Researcher: The target is an AraC/XylS-type helix-turn-helix domain protein from Chryseobacterium: MFNEIRDIVEDKAYYKDVGFTISQLSNILKSNNLYISKAIKLNGFSNFSHYLNTCRIENVKKLLQENDISKVTLMYIYTESGFSNQSTFNRVFKQIEGVTPSEYLTNLNIEE

The starting design is a 63-residue minibinder: SPLTPEQRRAVRREVERVAAALLGGRGPARELKRELVRLWDWIAANGDDPEATDVIFRALASA

This is the structural model for those sequences.
């Protein structure tokens, strides 16, 4: 089950869809929310939102590393990763990484 | 709590001042970066300001 979830969410990049829901995922996989939620929890995530947001934040970090970030906006980066607004992005980034986006960016530049 | 228009103007002015100082090499870079981090976190706690946050983001990314 989780390999099929990962194929849809990660490999097919459905995490980029701002409105992507567990119900949409269950419809794609011809399953149900309970089975999908169990598979996600067995693989170390608290729930679907935690899994989805982890995928989104990993893409944010990838874009920060792969781009000349002096030439793109933060809005481009978080929108491209499936976030619709700044306050959600800020909150989720801190939840997943343990530091704010600004702290992360400062530490990244220091290592350069 | 959302920022008032007066608070938003004051925050934007401070962001621009600190970012310009950092990018212009005017002062200790570490302290200026810390100030920008504080301003970003304050904006995040008090409501969205994508324009002010983008100024901070670009300054931190460029320095």
């Amino acid at each position: 089950m989780f390999n099929e979830i990962r194929d849809i969410v990660e490999d097919k990049a459905y995490y980029k869809d701002v409105g992507f829901t567990i119900s949409q995922l269950s419809n794609i996989l011809k399953s149900n929310n309970l089975y999908i939620s169990k598979a996600i929890k067995l693989n170390g995530f608290s729930n679907f939102s935690h899994y989805l947001n982890t995928c989104r934040i990993e893409n944010v970090k990838k874009l920060l590393q792969e781009n000349d970030i002096s030439k793109v906006t933060l809005m481009y980066i978080y929108t491209e990763s499936g976030f619709s607004n700044q306050s959600t992005f800020n909150r989720v980034f801190k939840q997943i990484e343990g530091v704010t986006p600004s702290e992360y960016l400062t530490n990244l530049n220091i290592e350069e | 709590s959302p920022l008032t228009p007066e608070q938003r103007r004051a925050v934007r002015r401070e962001v621009e001042r600190v970012a310009a100082a950092l990018l212009g090499g005017r002062g200790p870079a570490r302290e200026l970066k810390r100030e920008l981090v504080r301003l970003w976190d304050w904006i995040a706690a008090n409501g969205d300001d994508p324009e002010a946050t983008d100024v901070i983001f670009r300054a931190l990314a460029s320095a």

Where do they meet?

Modeller: Every structure and outcome here is a computed prediction, untested by experiment. The binder's helix 3 lays Phe57 on a hydrophobic patch that includes target Leu64, Ile69, Leu74, Ile77 and Leu105. Helix 2 brings Trp40 and Asp41 to the target's stretch from Thr100 to Ser102, and Asp48, in the connecting loop, meets target Gln86 and Ser87. Each step edits the best design so far, called the reference.

Researcher: Would the binder bind better or worse after Trp40→Ser?

Modeller: Worse, by prediction. The tryptophan rests against target Leu74, Pro101 and Ser102, whereas the serine variant cannot be placed with confidence. A small polar side chain probably cannot cover the largely nonpolar surface under the indole ring.

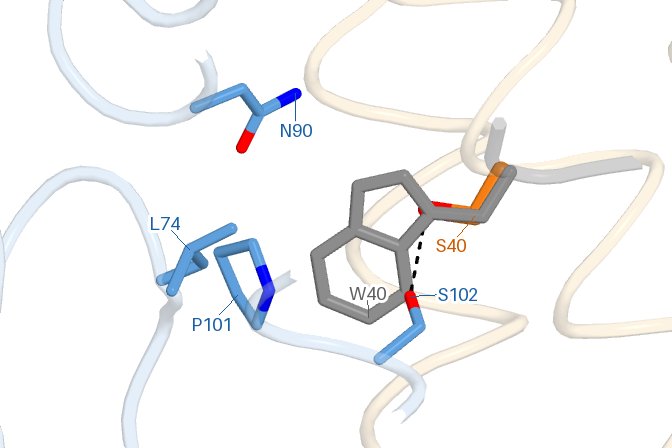
Trp40→Ser, with the old side chain gray, the new one orange, and target Leu74, Asn90, Pro101 and Ser102 blue. Each close-up shows one of several predicted models, with close polar atoms joined by dashes; the text goes by what most predictions agree on, which may be fewer bonds.

Researcher: If the binder carried Leu60→Ala, would its binding get stronger?

Modeller: No, it is expected to weaken. On helix 3, Leu60 touches target Ser102 and Leu105, and its backbone hydrogen-bonds to Asn109. No reliable complex emerges with alanine. Since alanine could offer the same backbone bond, lost side-chain packing is the likelier cause.

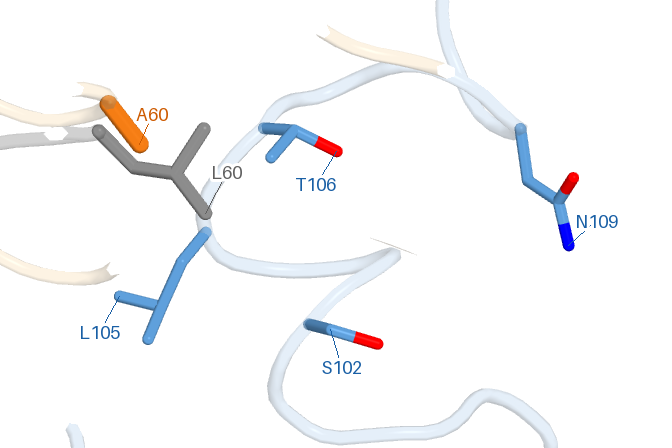
Leu60→Ala beside target Ser102, Leu105, Thr106 and Asn109.

Researcher: True or false: with Asp41→Ile, the binder no longer binds as well as the reference.

Modeller: True, it is predicted to bind less well. Asp41 hydrogen-bonds to target Thr100 and Ser102, though it sits near the similarly charged Glu103. Isoleucine leaves the binder's placement uncertain. Those bonds seem to be worth more than relief from the repulsion.

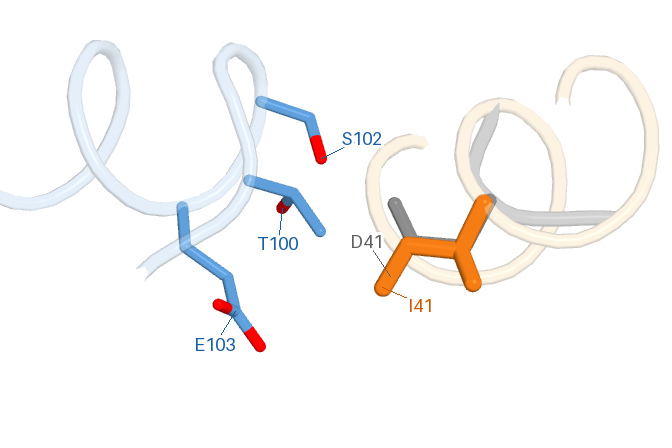
Asp41→Ile laid onto the reference pose, with target Thr100, Ser102 and Glu103.

Researcher: What's the verdict on Phe57→Ile?

Modeller: Unfavourable, with weaker predicted binding. The ring reaches target Leu64, Ile69, Thr73, Leu74, Ile77 and Leu105, and the variant finds no convincing fit. Isoleucine is hydrophobic too, so the patch probably needs the ring's breadth and reach.

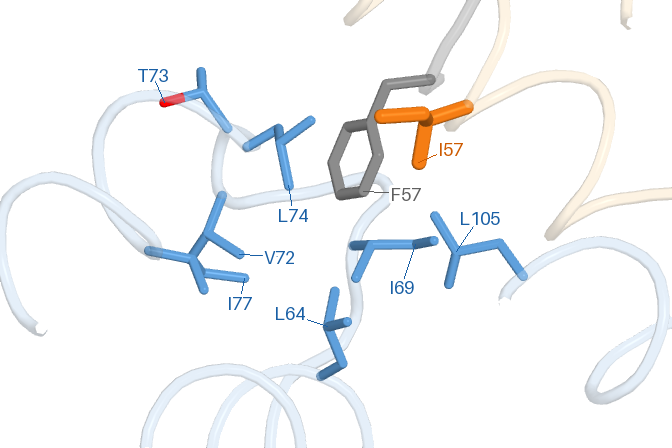
Phe57→Ile among target Leu64, Ile69, Leu74, Ile77 and Leu105.

Researcher: How's binding affected by Val37→Ile?

Modeller: It isn't, really, in the prediction. Either side chain leans from helix 2 onto target Ser102. The added carbon finds no new partner, and the reference keeps valine.

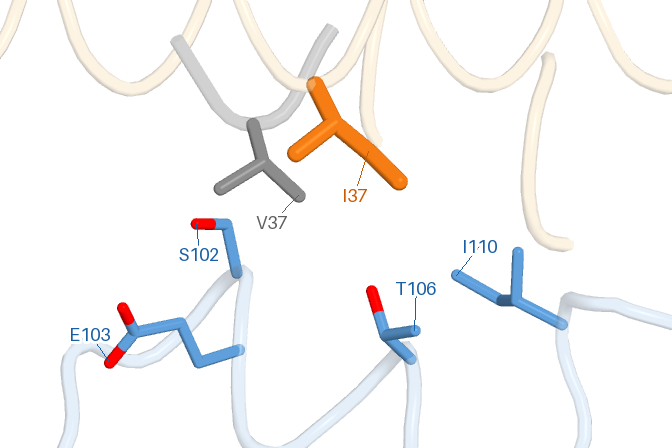
Val37→Ile near target Ser102, Glu103 and Thr106.

Researcher: Is the Pro50→Thr variant expected to keep, gain or lose binding?

Modeller: It is expected to keep it. Pro50, early in helix 3, only grazes target Gln86, while threonine lies against Met75. That contact brings no evident advantage, so proline stays.

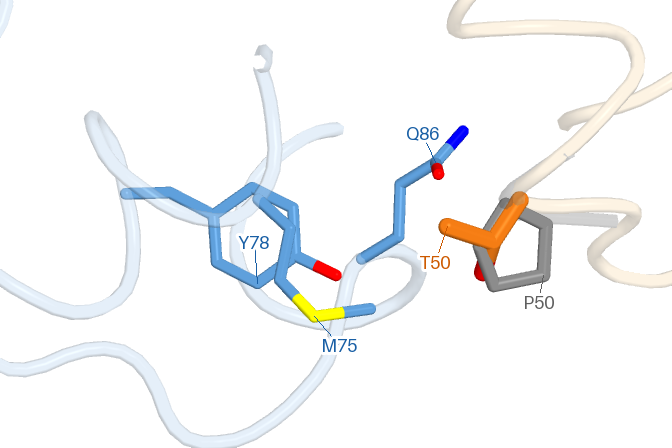
Pro50→Thr with target Met75, Tyr78 and Gln86.

Researcher: Would binding be better or worse after Ala61→Met?

Modeller: Better, as modelled. Near the end of helix 3, alanine reaches only target Ile69. Methionine touches both Ile69 and Leu105, although binder Leu60 gives up its own contact with Leu105. The long, flexible side chain probably fills out the hydrophobic patch. Met61 joins the reference.

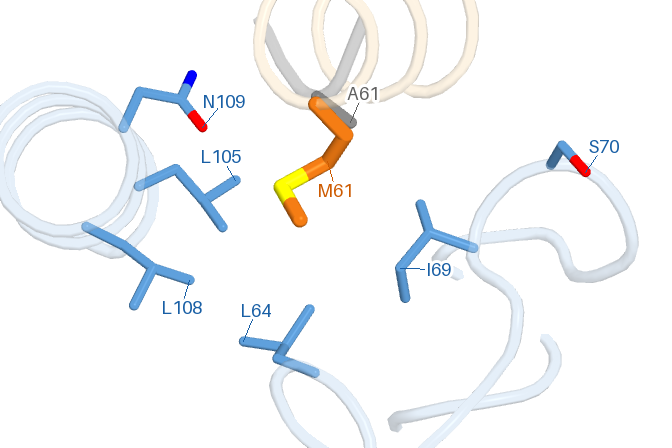
Ala61→Met among target Leu64, Ile69, Leu105 and Leu108.

Researcher: Would Ala44→Arg make binding stronger?

Modeller: No, predicted binding weakens sharply. Ala44, on helix 2, sits against target Asn90, and with arginine there is no dependable bound arrangement. A long, charged side chain may be hard to accommodate where a methyl group fits.

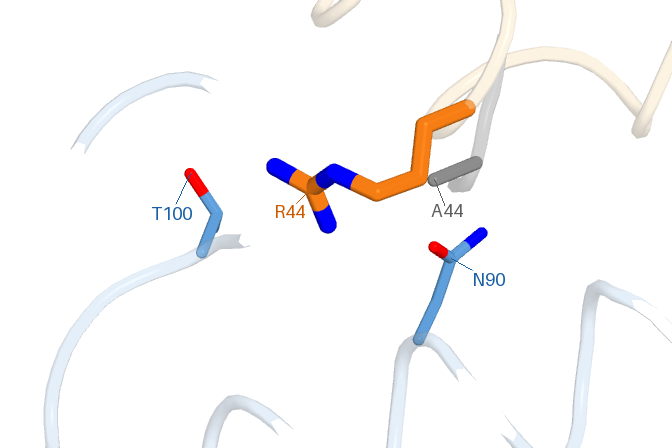
Ala44→Arg beside target Asn90 and Thr100.

Researcher: True or false: Asp48→Asn binds less well than the reference.

Modeller: True, according to the prediction. The loop aspartate touches target Gln86 and Ser87 and accepts a hydrogen bond from the Ser87 backbone. Asparagine still touches Gln86 and bonds to Ser87 and Asn90, but the backbone bond goes. Binder Asp41 also loses its hold on target Thr100 and its closeness to Glu103. The new bonds may come at the price of shifting helix 2.

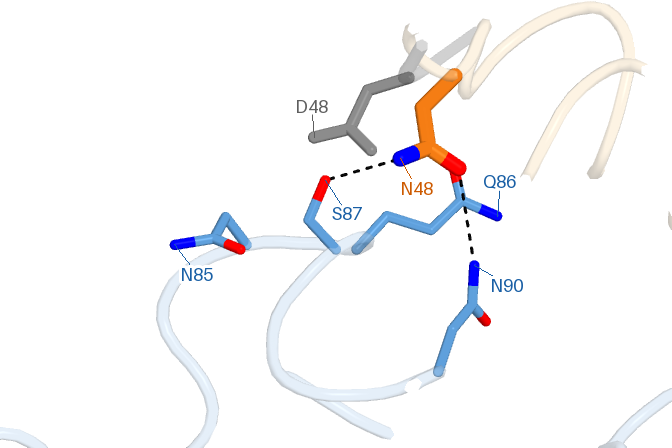
Asp48→Asn with target Gln86, Ser87 and Asn90.

Researcher: What's the verdict on Ala44→Glu?

Modeller: Very unfavourable, with much weaker computed binding. Alanine's contact with target Asn90 gives way to a complex too uncertain to interpret. Since both charges fare badly, bulk or the burial of a charge is a likelier problem than its sign.

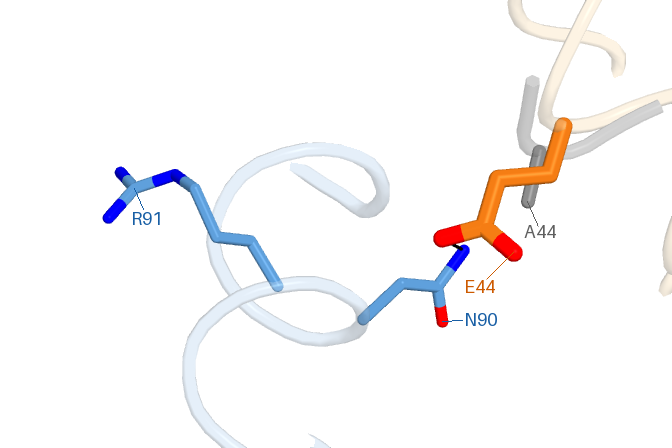
Ala44→Glu beside target Asn90 and Arg91.

Researcher: How's binding affected by Ala44→Gln?

Modeller: Negatively, the prediction says. Again the binder has no trustworthy position once the alanine facing target Asn90 is replaced. Neutral glutamine costs less than arginine or glutamate, which suggests that size hurts here and charge adds to the penalty.

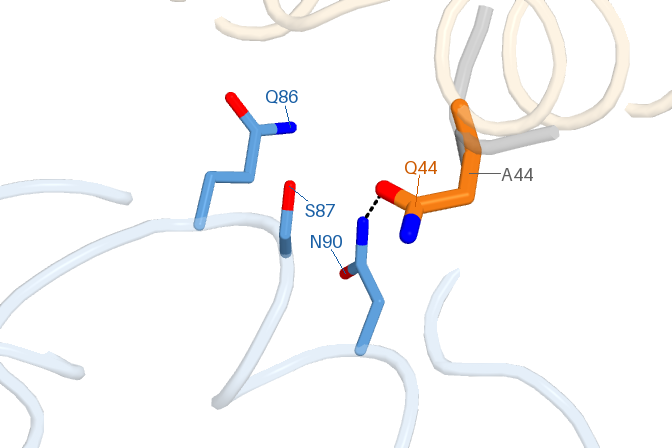
Ala44→Gln near target Gln86, Ser87 and Asn90.

Researcher: Should I expect Asp54→Glu to keep, gain or lose binding?

Modeller: Expect a gain. On helix 3, aspartate touches target Thr73 and hydrogen-bonds to the Leu74 backbone. Glutamate keeps both contacts, packs against Leu74 and also bonds to the Met75 backbone. Its extra methylene probably brings the carboxylate within better reach of those amides. Binder Ala44 loses contact with target Asn90, and binder Asp49 loses a backbone bond to target Gln86, but Glu54 is carried forward.

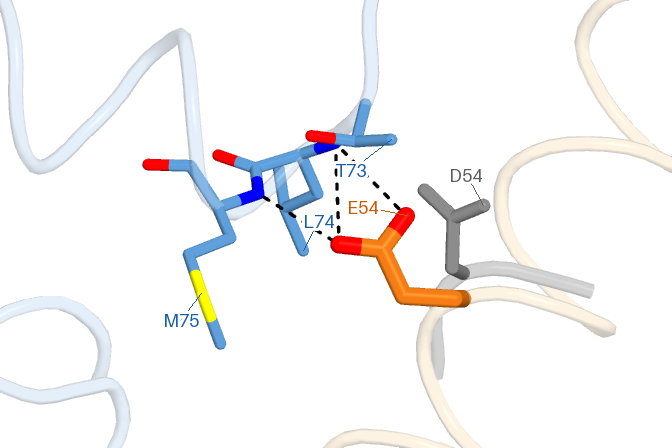
Asp54→Glu with target Thr73, Leu74 and Met75.

Researcher: Would the binder do better or worse with Arg58→Phe?

Modeller: Neither, predicted binding is similar. In the current reference, this helix 3 arginine touches target Ser70 and bonds to the Val72 backbone. Phenylalanine merely brushes Ser70, while binder Ala44 regains target Asn90. The arginine's contacts appear dispensable, though it stays in the reference.

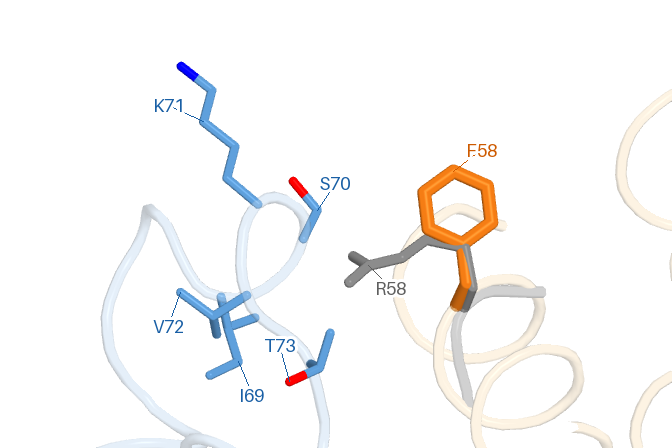
Arg58→Phe near target Ile69, Ser70 and Val72.

Researcher: If the binder carried Glu54→Leu, would binding strengthen?

Modeller: No, it is predicted to weaken greatly. Leucine's side chain cannot accept glutamate's hydrogen bonds from the backbone of target Leu74 and Met75, and the variant has no well-defined docking. Nonpolar bulk seems a poor substitute for the carboxylate.

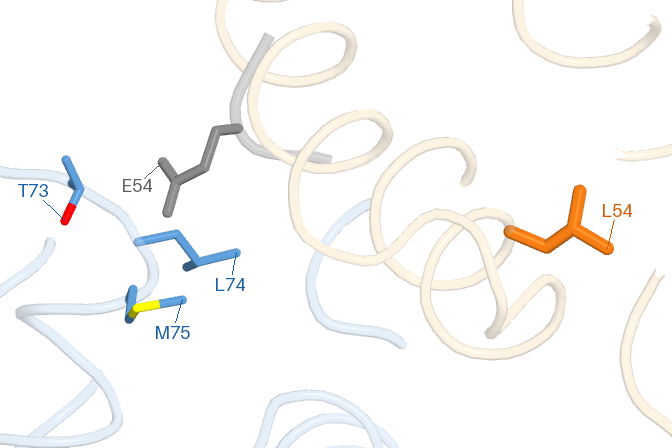
Glu54→Leu laid onto the reference pose, with target Thr73, Leu74 and Met75.

Researcher: True or false: with Trp40→Ala, binding falls below the reference.

Modeller: True, modelled binding is weaker. Tryptophan now covers target Leu74, Pro101, Ser102 and Leu105, while alanine hardly reaches Ser102. Binder Leu60 picks up Ser102, but binder Asp41 loses its bond to that serine and its packing on Thr100, and binder Asp48 stops packing on target Ser87. The ring probably helps seat neighbouring contacts as well as making its own.

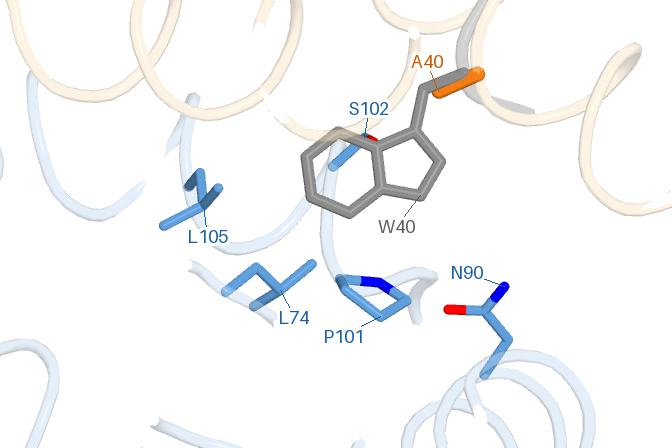
Trp40→Ala among target Leu74, Pro101, Ser102 and Leu105.

Researcher: What's the verdict on Val37→Gln?

Modeller: Neutral, with predicted binding about unchanged. Glutamine keeps valine's contact with target Ser102 and adds Glu103. With isoleucine also tolerated, this looks like a permissive position, and valine remains.

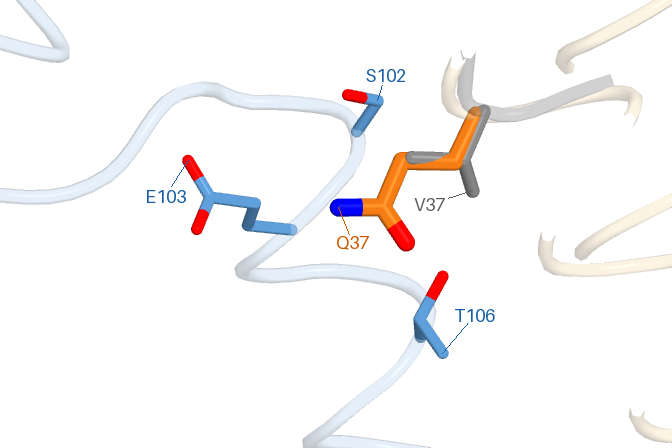
Val37→Gln near target Ser102, Glu103 and Thr106.

Researcher: How's binding affected by Glu54→Ala?

Modeller: Very negatively, as computed. Alanine removes the group that bonds to the backbone of target Leu74 and Met75, and no credible complex results. Small and large nonpolar replacements both do badly, pointing to the carboxylate as the important feature.

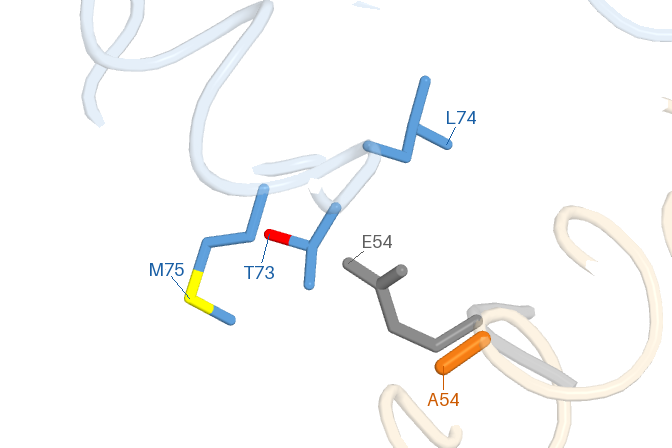
Glu54→Ala beside target Thr73, Leu74 and Met75.

Researcher: Is Ile43→Asn expected to keep, gain or lose binding?

Modeller: It is expected to gain. Neither residue at this helix 2 position makes steady contact with the target. Elsewhere, binder Trp40 gains a hydrogen bond to target Asn90, and binder Leu60 settles against target Ser102. Binder Asp48 gains a bond to target Gln86 while losing its packing on Ser87. The helices may settle differently, but no direct contact explains the gain. Asn43 is kept.

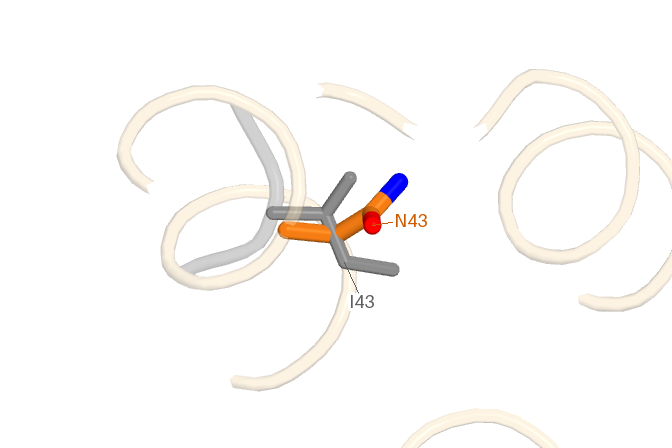
Ile43→Asn, with no target residue close enough to be drawn.

Researcher: Which design is best overall?

Modeller: The one combining Ala61→Met, Asp54→Glu and Ile43→Asn, which has a confidently modelled interface and is predicted to bind far better than the start: SPLTPEQRRAVRREVERVAAALLGGRGPARELKRELVRLWDWNAANGDDPEATEVIFRALMSA

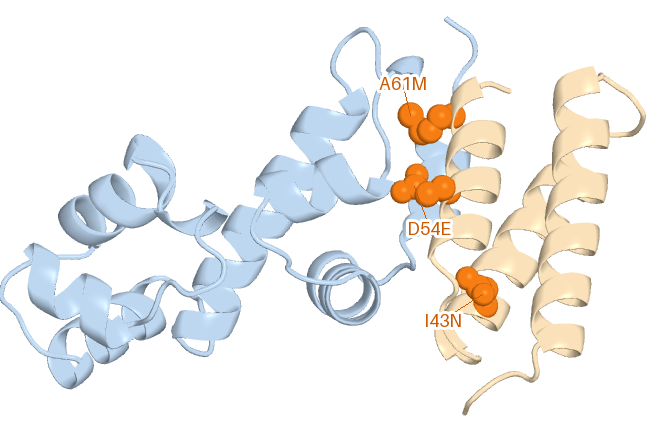
The final complex, with the target pale blue, the binder pale orange and the side chains changed from the start as orange spheres.

Researcher: What does this target want from a binder?

Modeller: The predictions favour large nonpolar side chains over the surface around target Ile69, Leu74 and Leu105: aromatic rings at binder Trp40 and Phe57, supported by Leu60 and Met61. Around these they favour carboxylates placed for hydrogen bonding. Binder Glu54 reaches the backbone of target Leu74 and Met75, binder Asp41 pairs with target Thr100 and Ser102, and binder Asp48 meets target Gln86 and Ser87. Asparagine is preferred to isoleucine at binder position 43, apparently indirectly, while positions 37, 50 and 58 tolerate the edits tried. The predictions argue against shrinking the hydrophobic anchors, replacing those carboxylates with neutral groups, or putting a bulky side chain, especially a charged one, in place of binder Ala44.